The target is a lipoprotein, and the binder is a nanobody, a single antibody domain with three binding loops, CDR1 to CDR3.

Target sequence: MRPAVLFPVGLALAGLASCGPQGAPEAAAADEEFAPVYKGTETRLLDEDLVEFLIEMEGARGIPDVEAYARCAAAQYTLIRGYGFARHLRTNVAERGGVWRGDAIYTISAALPRGLQTIDAEVTVRDCREQGIPTI

Starting nanobody: EVQLVESGGGLVQPGGSLTLSCAASGFTFSDNYMAWYRQAPGKKRELVAGIFTDGGTHYMDSVKGRFTISRDNAKNSVYLQMNSLRAEDTAVYYCATVDGSGRGGSLVWGQGTLVTVSS

Co-folded model of the target and the binder:
């Protein structure tokens, strides 16, 4: 009885192992549902300080995730150019077959323009690292 | 198709003023950064001024305080008020925006309008 019951119940417990501590596996699977794959960034100069970032990723939850990836690329590029600030012009986002593509355009500058919505490149790169979003 | 048509260029004496206009069509004007570029003979085309969708502006150093960029979203138009003109401001002036219907942006401009600053 004990071995045989534990044997069928062991299989049921193995089946119910799907309900035992596998809350962690289910939580891990739920966390893995947001598991972005950052596939890369291409940088194009439209003009000396007008820069386009073409990014590609999988597993985005929506447009904001694509925008964040592009922002991280723009912030790092700004620092590489020896500047401190970037200002967003636009981001176009398209999705097909689970692949998200962003086409983001920024201006970059050494000084913070008065009254403009800009990003501080050093702060933004730090935030990107904390969020696990790669830069360029 | 993006179309940009510049006007208002001409011959002006040093210290004079001109207003350039750009009529835009073929895109949602209010959603786009607009700029003025210029190209003097033998020189690279250079950014003169830009205006963002929220009305923020930026200028090249040599025109700050003399030139003012503005936009009228109701008229799909961008303007460049040029005051205290100097000989070095002589150039073809281009209205510009970024065209990006799909993937990959391109900086686009019109045919330009000639500004000559000469005695």
């Amino acid at each position: 009885m004990r071995p045989a019951v534990l044997f069928p119940v062991g299989l049921a417990l193995a089946g119910l192992a799907s309900c035992g501590p596998q809350g962690a596996p289910e939580a891990a699977a739920a966390d893995e549902e947001f598991a972005p794959v950052y596939k890369g960034t291409e940088t194009r100069l439209l003009d000396e300080d007008l820069v386009e970032f073409l990014i590609e990723m999988e597993g985005a939850r929506g447009i904001p995730d694509v925008e964040a990836y592009a922002r991280c690329a723009a912030a790092q590029y700004t620092l590489i150019r020896g500047y401190g600030f970037a200002r967003h012009l636009r981001t176009n986002v398209a999705e097909r077959g689970g692949v998200w593509r962003g086409d983001a355009i920024y201006t970059i500058s050494a000084a913070l323009p008065r009254g403009l919505q800009t990003i501080d490149a050093e702060v933004t790169v730090r935030d990107c690292r904390e969020q696990g979003i790669p830069t360029i | 198709e993006v179309q940009l048509v510049e006007s208002g260029g001409g011959l002006v004496q040093p210290g004079g003023s001109l207003t350039l206009s750009c009529a835009a069509s073929g895109f949602t004007f209010s959603d786009n950064y607009m700029a003025w570029y210029r190209q003097a003979p033998g020189k690279k085309r250079e950014l003169v001024a830009g205006i963002f969708t929220d009305g923020g502006t930026h200028y090249m150093d040599s025109v700050k305080g003399r030139f003012t960029i503005s936009r009228d979203n109701a008229k799909n138009s961008v303007y460049l008020q040029m005051n205290s003109l100097r000989a070095e401001d002589t150039a073809v002036y281009y209205c510009a925006t970024v065209d990006g219907s799909g993937r990959g942006g391109s900086l686009v401009w019109g045919q330009g309008t000639l500004v000559t600053v000469s005695s």

The site lies mostly on the target's β-strands, where hydrophobic L46, L50, L89 and I105 sit among charged and polar residues such as D47, E52, R87, R90, N92 and T107. Numbering is sequential along each chain and follows no antibody scheme.

All structures and outcomes here are computed rather than measured, with each mutation judged by how a model rates the predicted interface. Each trial is compared with the parent sequence, the best design so far.

## Trial 1: G102->K

The predicted effect of G102->K is neutral. This CDR3 glycine only grazes target N92 and D103, and lysine merely brushes D103. A nearby opposite charge does not guarantee a salt bridge, and the mutation is not kept.

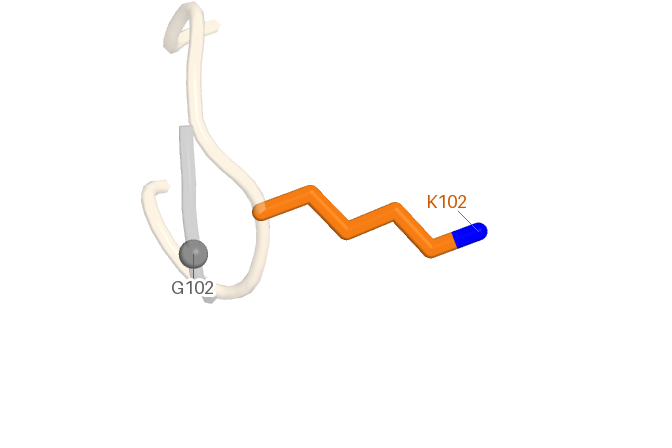
G102->K, with no target residue near enough to draw; close-ups show old side chains in gray, new ones in orange and target residues in blue. The close-ups each come from a single predicted structure, whose polar contacts are dashed; the text goes by what most predictions agree on, which may be fewer bonds.

## Trial 2: Y33->E

With Y33->E, the modelled interface deteriorates sharply. In the parent sequence, this CDR1 tyrosine rests against target L89, whereas the variant cannot be placed reliably on the target. Glutamate probably makes a poor partner for leucine because it replaces a broad ring with a charge that prefers water.

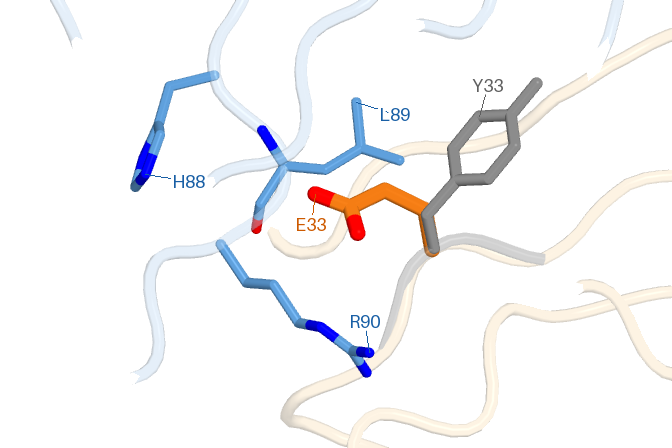
Y33->E overlaid on the parent pose, beside target H88, L89 and R90.

## Trial 3: Y33->N/F52->L

Y33->N/F52->L has a strongly negative predicted effect. Binder Y33 and the CDR2 residue F52 both cover target L89, and F52 also meets target R87 and T107. With both rings gone, no dependable pose emerges. Smaller side chains may leave this patch poorly covered, though neither mutation can be blamed alone.

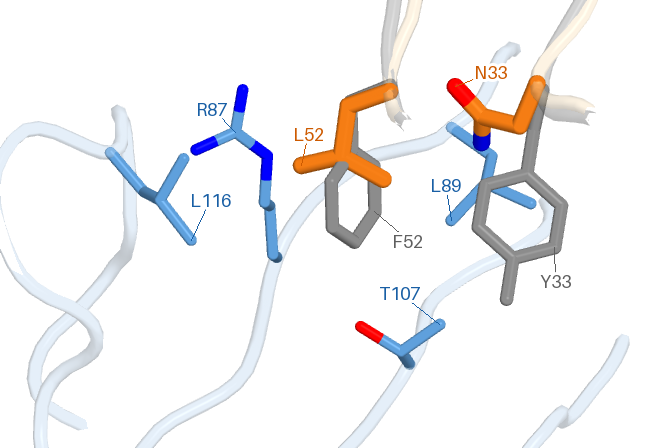
Y33->N/F52->L overlaid on the parent pose, with target R87, L89, T107 and L116.

## Trial 4: V98->Q

The modelled interface deteriorates greatly with V98->Q. This CDR3 valine nestles against target L46, R90 and I105 and makes a backbone hydrogen bond to R90. The variant's placement is uncertain, plausibly because glutamine brings a polar amide into largely hydrophobic surroundings.

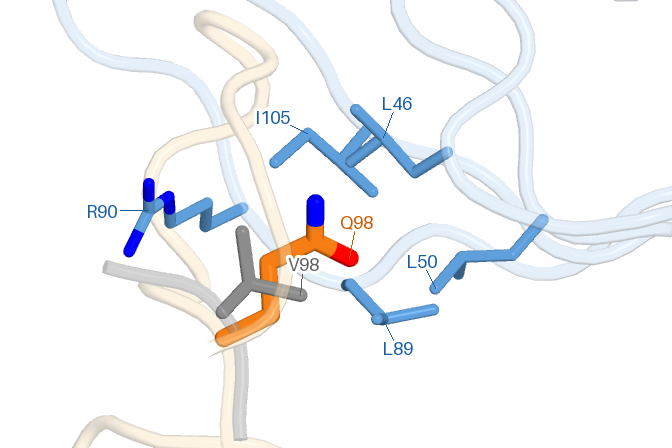
V98->Q overlaid on the parent pose, among target L46, L50, R90 and I105.

## Trial 5: D54->W

For D54->W, the predicted effect is strongly negative. The CDR2 aspartate forms a salt bridge with target R87, and the variant has no clear binding mode. Tryptophan both removes the charge and adds bulk, and either could be responsible.

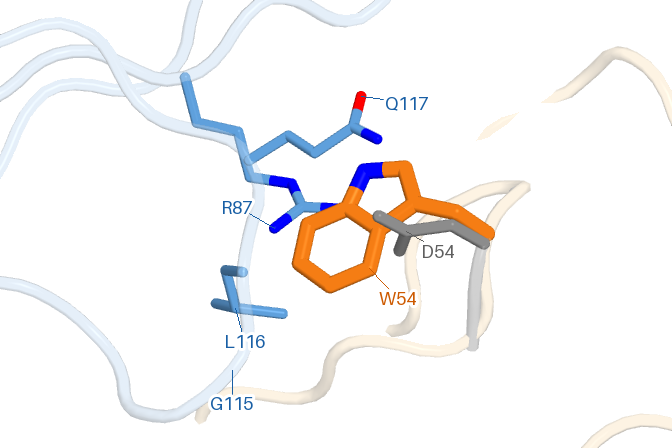
D54->W overlaid on the parent pose, near target R87, G115, L116 and Q117.

## Trial 6: V98->E/G105->N

V98->E/G105->N makes the modelled interface deteriorate severely. In the parent's CDR3, V98 contacts target L46 and I105, while the G105 backbone hydrogen-bonds to target R44 and E52. The variant yields no trustworthy pose. Burying a charge at position 98 is a likely cost, while the asparagine's share is unknown.

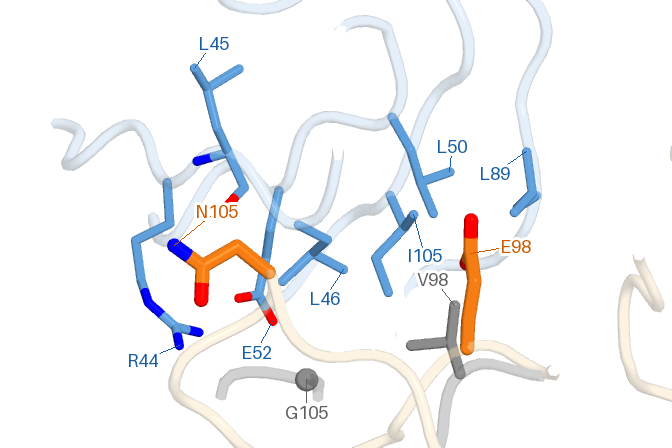
V98->E/G105->N overlaid on the parent pose, with target R44, L46, E52 and I105.

## Trial 7: V98->Y/G104->M

The predicted effect of V98->Y/G104->M is very negative. The pair replaces the compact valine and a CDR3 glycine whose backbone hydrogen-bonds to target D103, leaving the nanobody's position unresolved. Tyrosine may be too large for the valine's niche, or methionine may restrict a backbone shape that glycine allows.

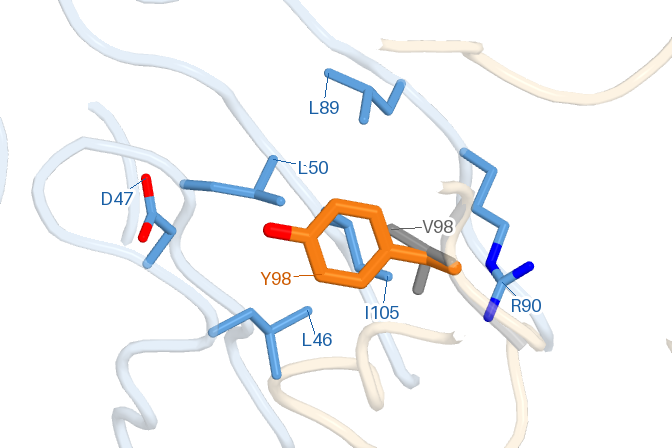
V98->Y overlaid on the parent pose, near target L46, D47, L50 and I105.

## Trial 8: G105->Y/L107->F

Under G105->Y/L107->F, the modelled interface deteriorates steeply. Binder G105 engages the target through its backbone, and L107, also in CDR3, lightly touches target L46, D47 and L50. The variant's pose is too uncertain to interpret. Two new rings may crowd the loop, but a joint result cannot rule out either mutation individually.

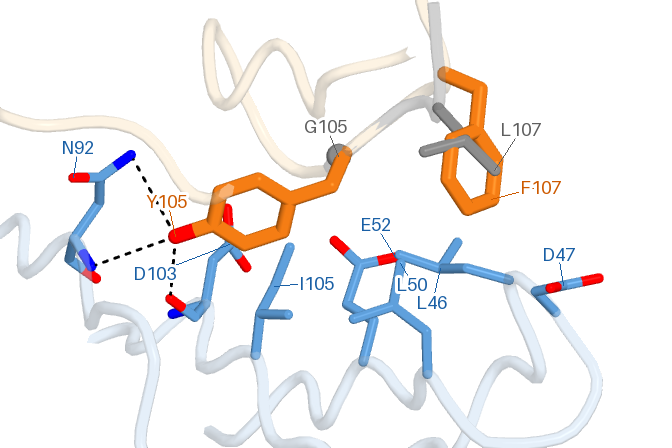
G105->Y/L107->F with target L46, D47, L50, E52 and N92.

## Trial 9: G56->S

G56->S has a large negative predicted effect. This CDR2 glycine has no consistent contact with the target and the variant has no reliable pose, so contacts do not explain the result. Glycine can adopt backbone angles that are awkward for other residues, which this loop may require.

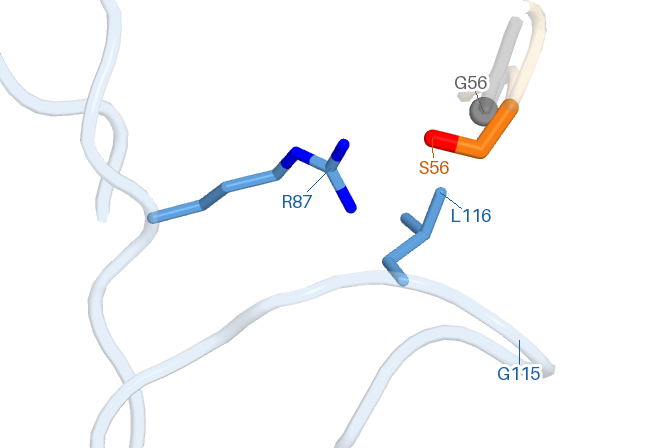
G56->S overlaid on the parent pose, with target R87, G115 and L116.

## Trial 10: V98->L/G105->A

V98->L/G105->A leaves the modelled interface essentially unchanged. Leucine retains the contact with target I105, though not those with L46 and R90, and alanine preserves the backbone hydrogen bonds to target R44 and E52. Set beside the earlier substitutions, this suggests that binder position 98 suits an aliphatic side chain. Neither mutation is carried forward.

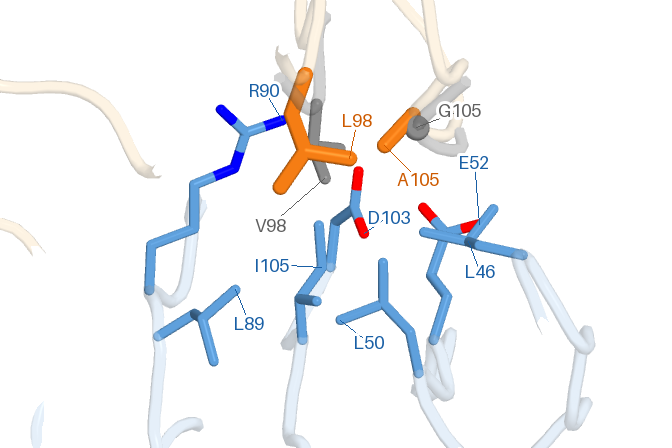
V98->L/G105->A with target L46, E52, R90 and I105.

## Trial 11: S106->I

With S106->I, the predicted effect is strongly negative. This CDR3 serine only skims target L46, and the variant settles into no convincing pose, so contacts offer little explanation. A bulkier, branched side chain might distort the loop. The starting nanobody remains the parent sequence.

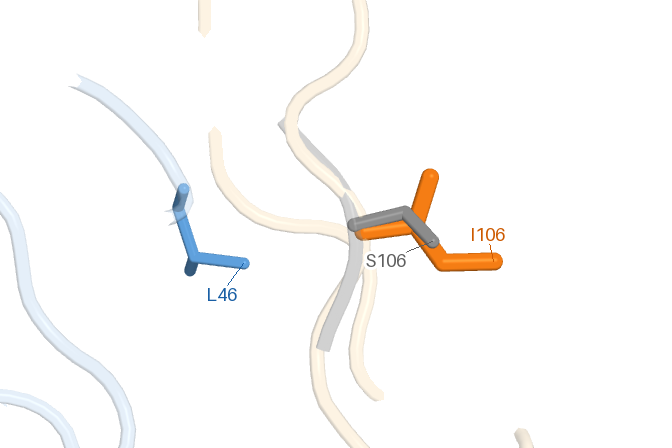
S106->I beside target L46.

## Trial 12: H58->R

The modelled interface improves with H58->R. The CDR2 histidine makes no lasting contact, whereas arginine lies against target T107. Elsewhere, binder V98 stops packing against target R90. Arginine's longer reach probably lets this position join the interface, and R58 enters the parent sequence.

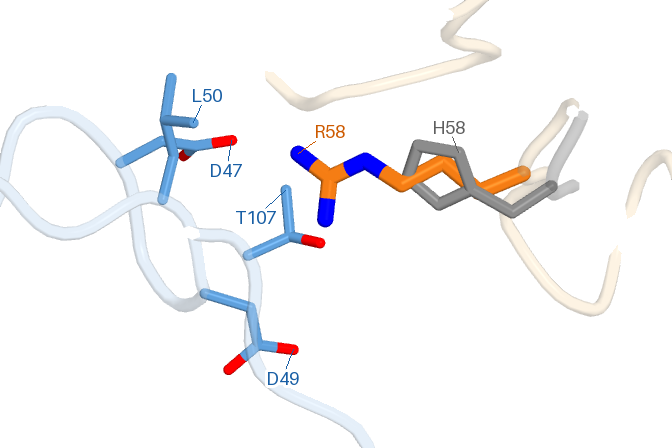
H58->R with target D47, D49, L50 and T107.

## Trial 13: F52->Y/G105->Y

The predicted effect of F52->Y/G105->Y is positive. Binder Y52 keeps the ring contacts with target R87, L89 and T107 and adds a hydrogen bond to T107. Binder Y105 retains the backbone bond to target E52, though not to R44. Its side chain spreads over target E52, R90, D103, A104 and I105 and hydrogen-bonds to N92 and the D103 backbone.

Elsewhere, binder R58 gains a salt bridge with target D49, binder N32 hydrogen-bonds to target R90, and binder V98 reaches target L50. Tyrosine's ring and hydroxyl seem suited to this mixed surface, but the credit cannot be divided here. Both mutations join the parent sequence. Since Y105 is accommodated, the loss in trial 8 may reflect L107->F or the different background.

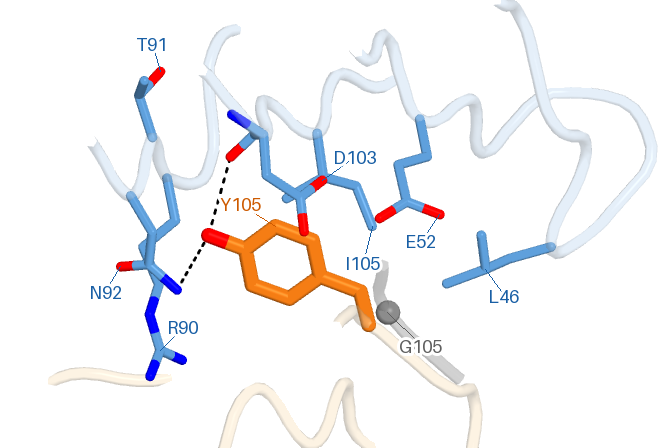
G105->Y among target E52, R90, N92, D103 and I105.

## Trial 14: Y52->I

After Y52->I, the modelled interface deteriorates sharply. Isoleucine still touches target R87 and L89 but loses both the packing and the hydrogen bond with T107. CDR3 also gives up contacts with target L50, A104 and the D103 backbone. Hydrophobicity alone appears insufficient here, where an aromatic ring can span the patch, so Y52 stays.

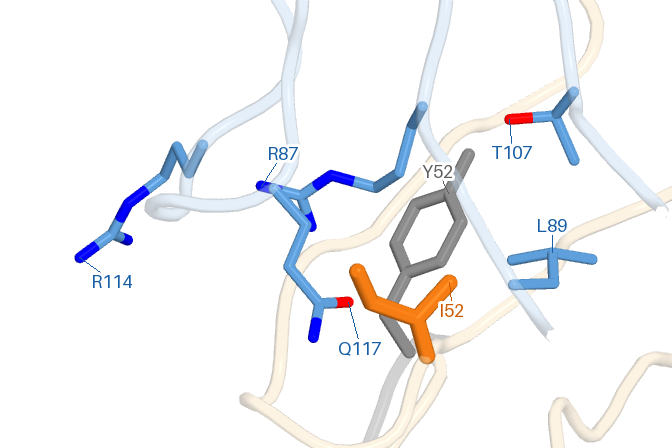
Y52->I with target R87, L89, T107 and R114.

## Trial 15: Y105->A

Y105->A is about neutral in its predicted effect. Alanine keeps only the backbone bond to target E52, and binder N32, R58 and V98 lose their respective contacts with target R90, D49 and L50. A side chain with extensive contacts can thus be dispensable. This points toward Y52 as the source of the gain in trial 13, although F52->Y is not tested alone. The parent sequence retains Y105.

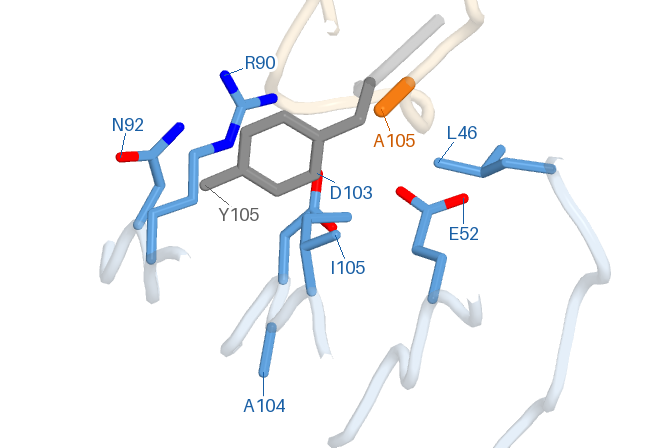
Y105->A among target E52, R90, N92, D103 and I105.

## Trial 16: G100->Y

With G100->Y, the modelled interface improves. This CDR3 glycine hardly reaches target R90 and N92, while tyrosine lies against R90 and I105. Binder N32 and Y105 lose their contacts with target R90, and binder V98 withdraws from target L50. Covering isoleucine and the long arginine side chain with a ring apparently outweighs these losses, and Y100 is kept.

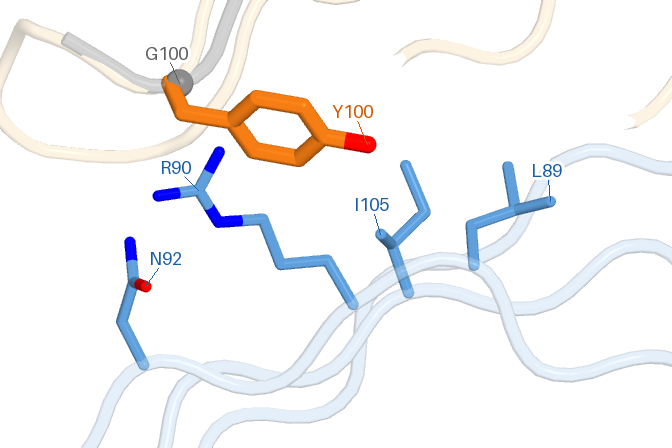
G100->Y with target L89, R90, N92 and I105.

## The resulting design

The best design overall carries F52->Y/H58->R/G100->Y/G105->Y. Its interface is predicted with confidence and ranks far above that of the starting nanobody.

Final sequence: EVQLVESGGGLVQPGGSLTLSCAASGFTFSDNYMAWYRQAPGKKRELVAGIYTDGGTRYMDSVKGRFTISRDNAKNSVYLQMNSLRAEDTAVYYCATVDYSGRGYSLVWGQGTLVTVSS

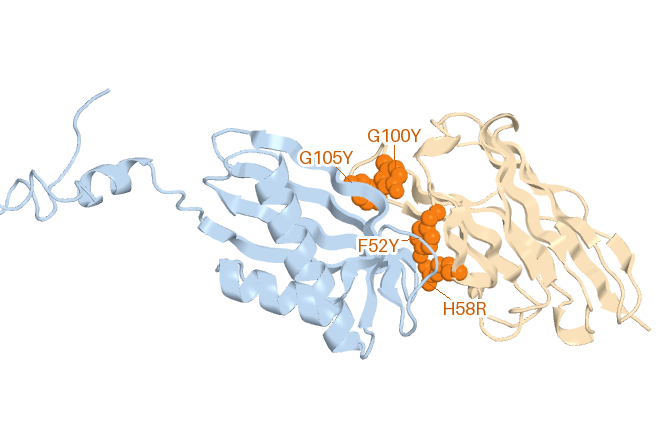
The whole final complex, with the target pale blue, the binder pale orange and the side chains that differ from the start as orange spheres.

## What this target wants

The predictions favor aromatic cover over target L89, supplied by binder Y33 and Y52, with the latter also hydrogen-bonding to target T107. Complementary charges flank this patch: binder D54 pairs with target R87, and binder R58 with target D49. The nanobody's framework residue Y37 adds a hydrogen bond to target D47, though its importance is untested.

In CDR3, the predictions favor a modest aliphatic residue at position 98, facing target L46 and I105, and a tyrosine at 100 over target R90 and I105. Binder position 105 accepts glycine, alanine or tyrosine, each keeping a backbone bond to target E52, while binder L107 rests on target L50.

On the binder, the predictions argue against polar or charged residues at 98, removing the rings at 33 and 52, and exchanging the acid at 54 for bulk. They also favor leaving G56 and S106 small, even though these residues have little direct contact with the target.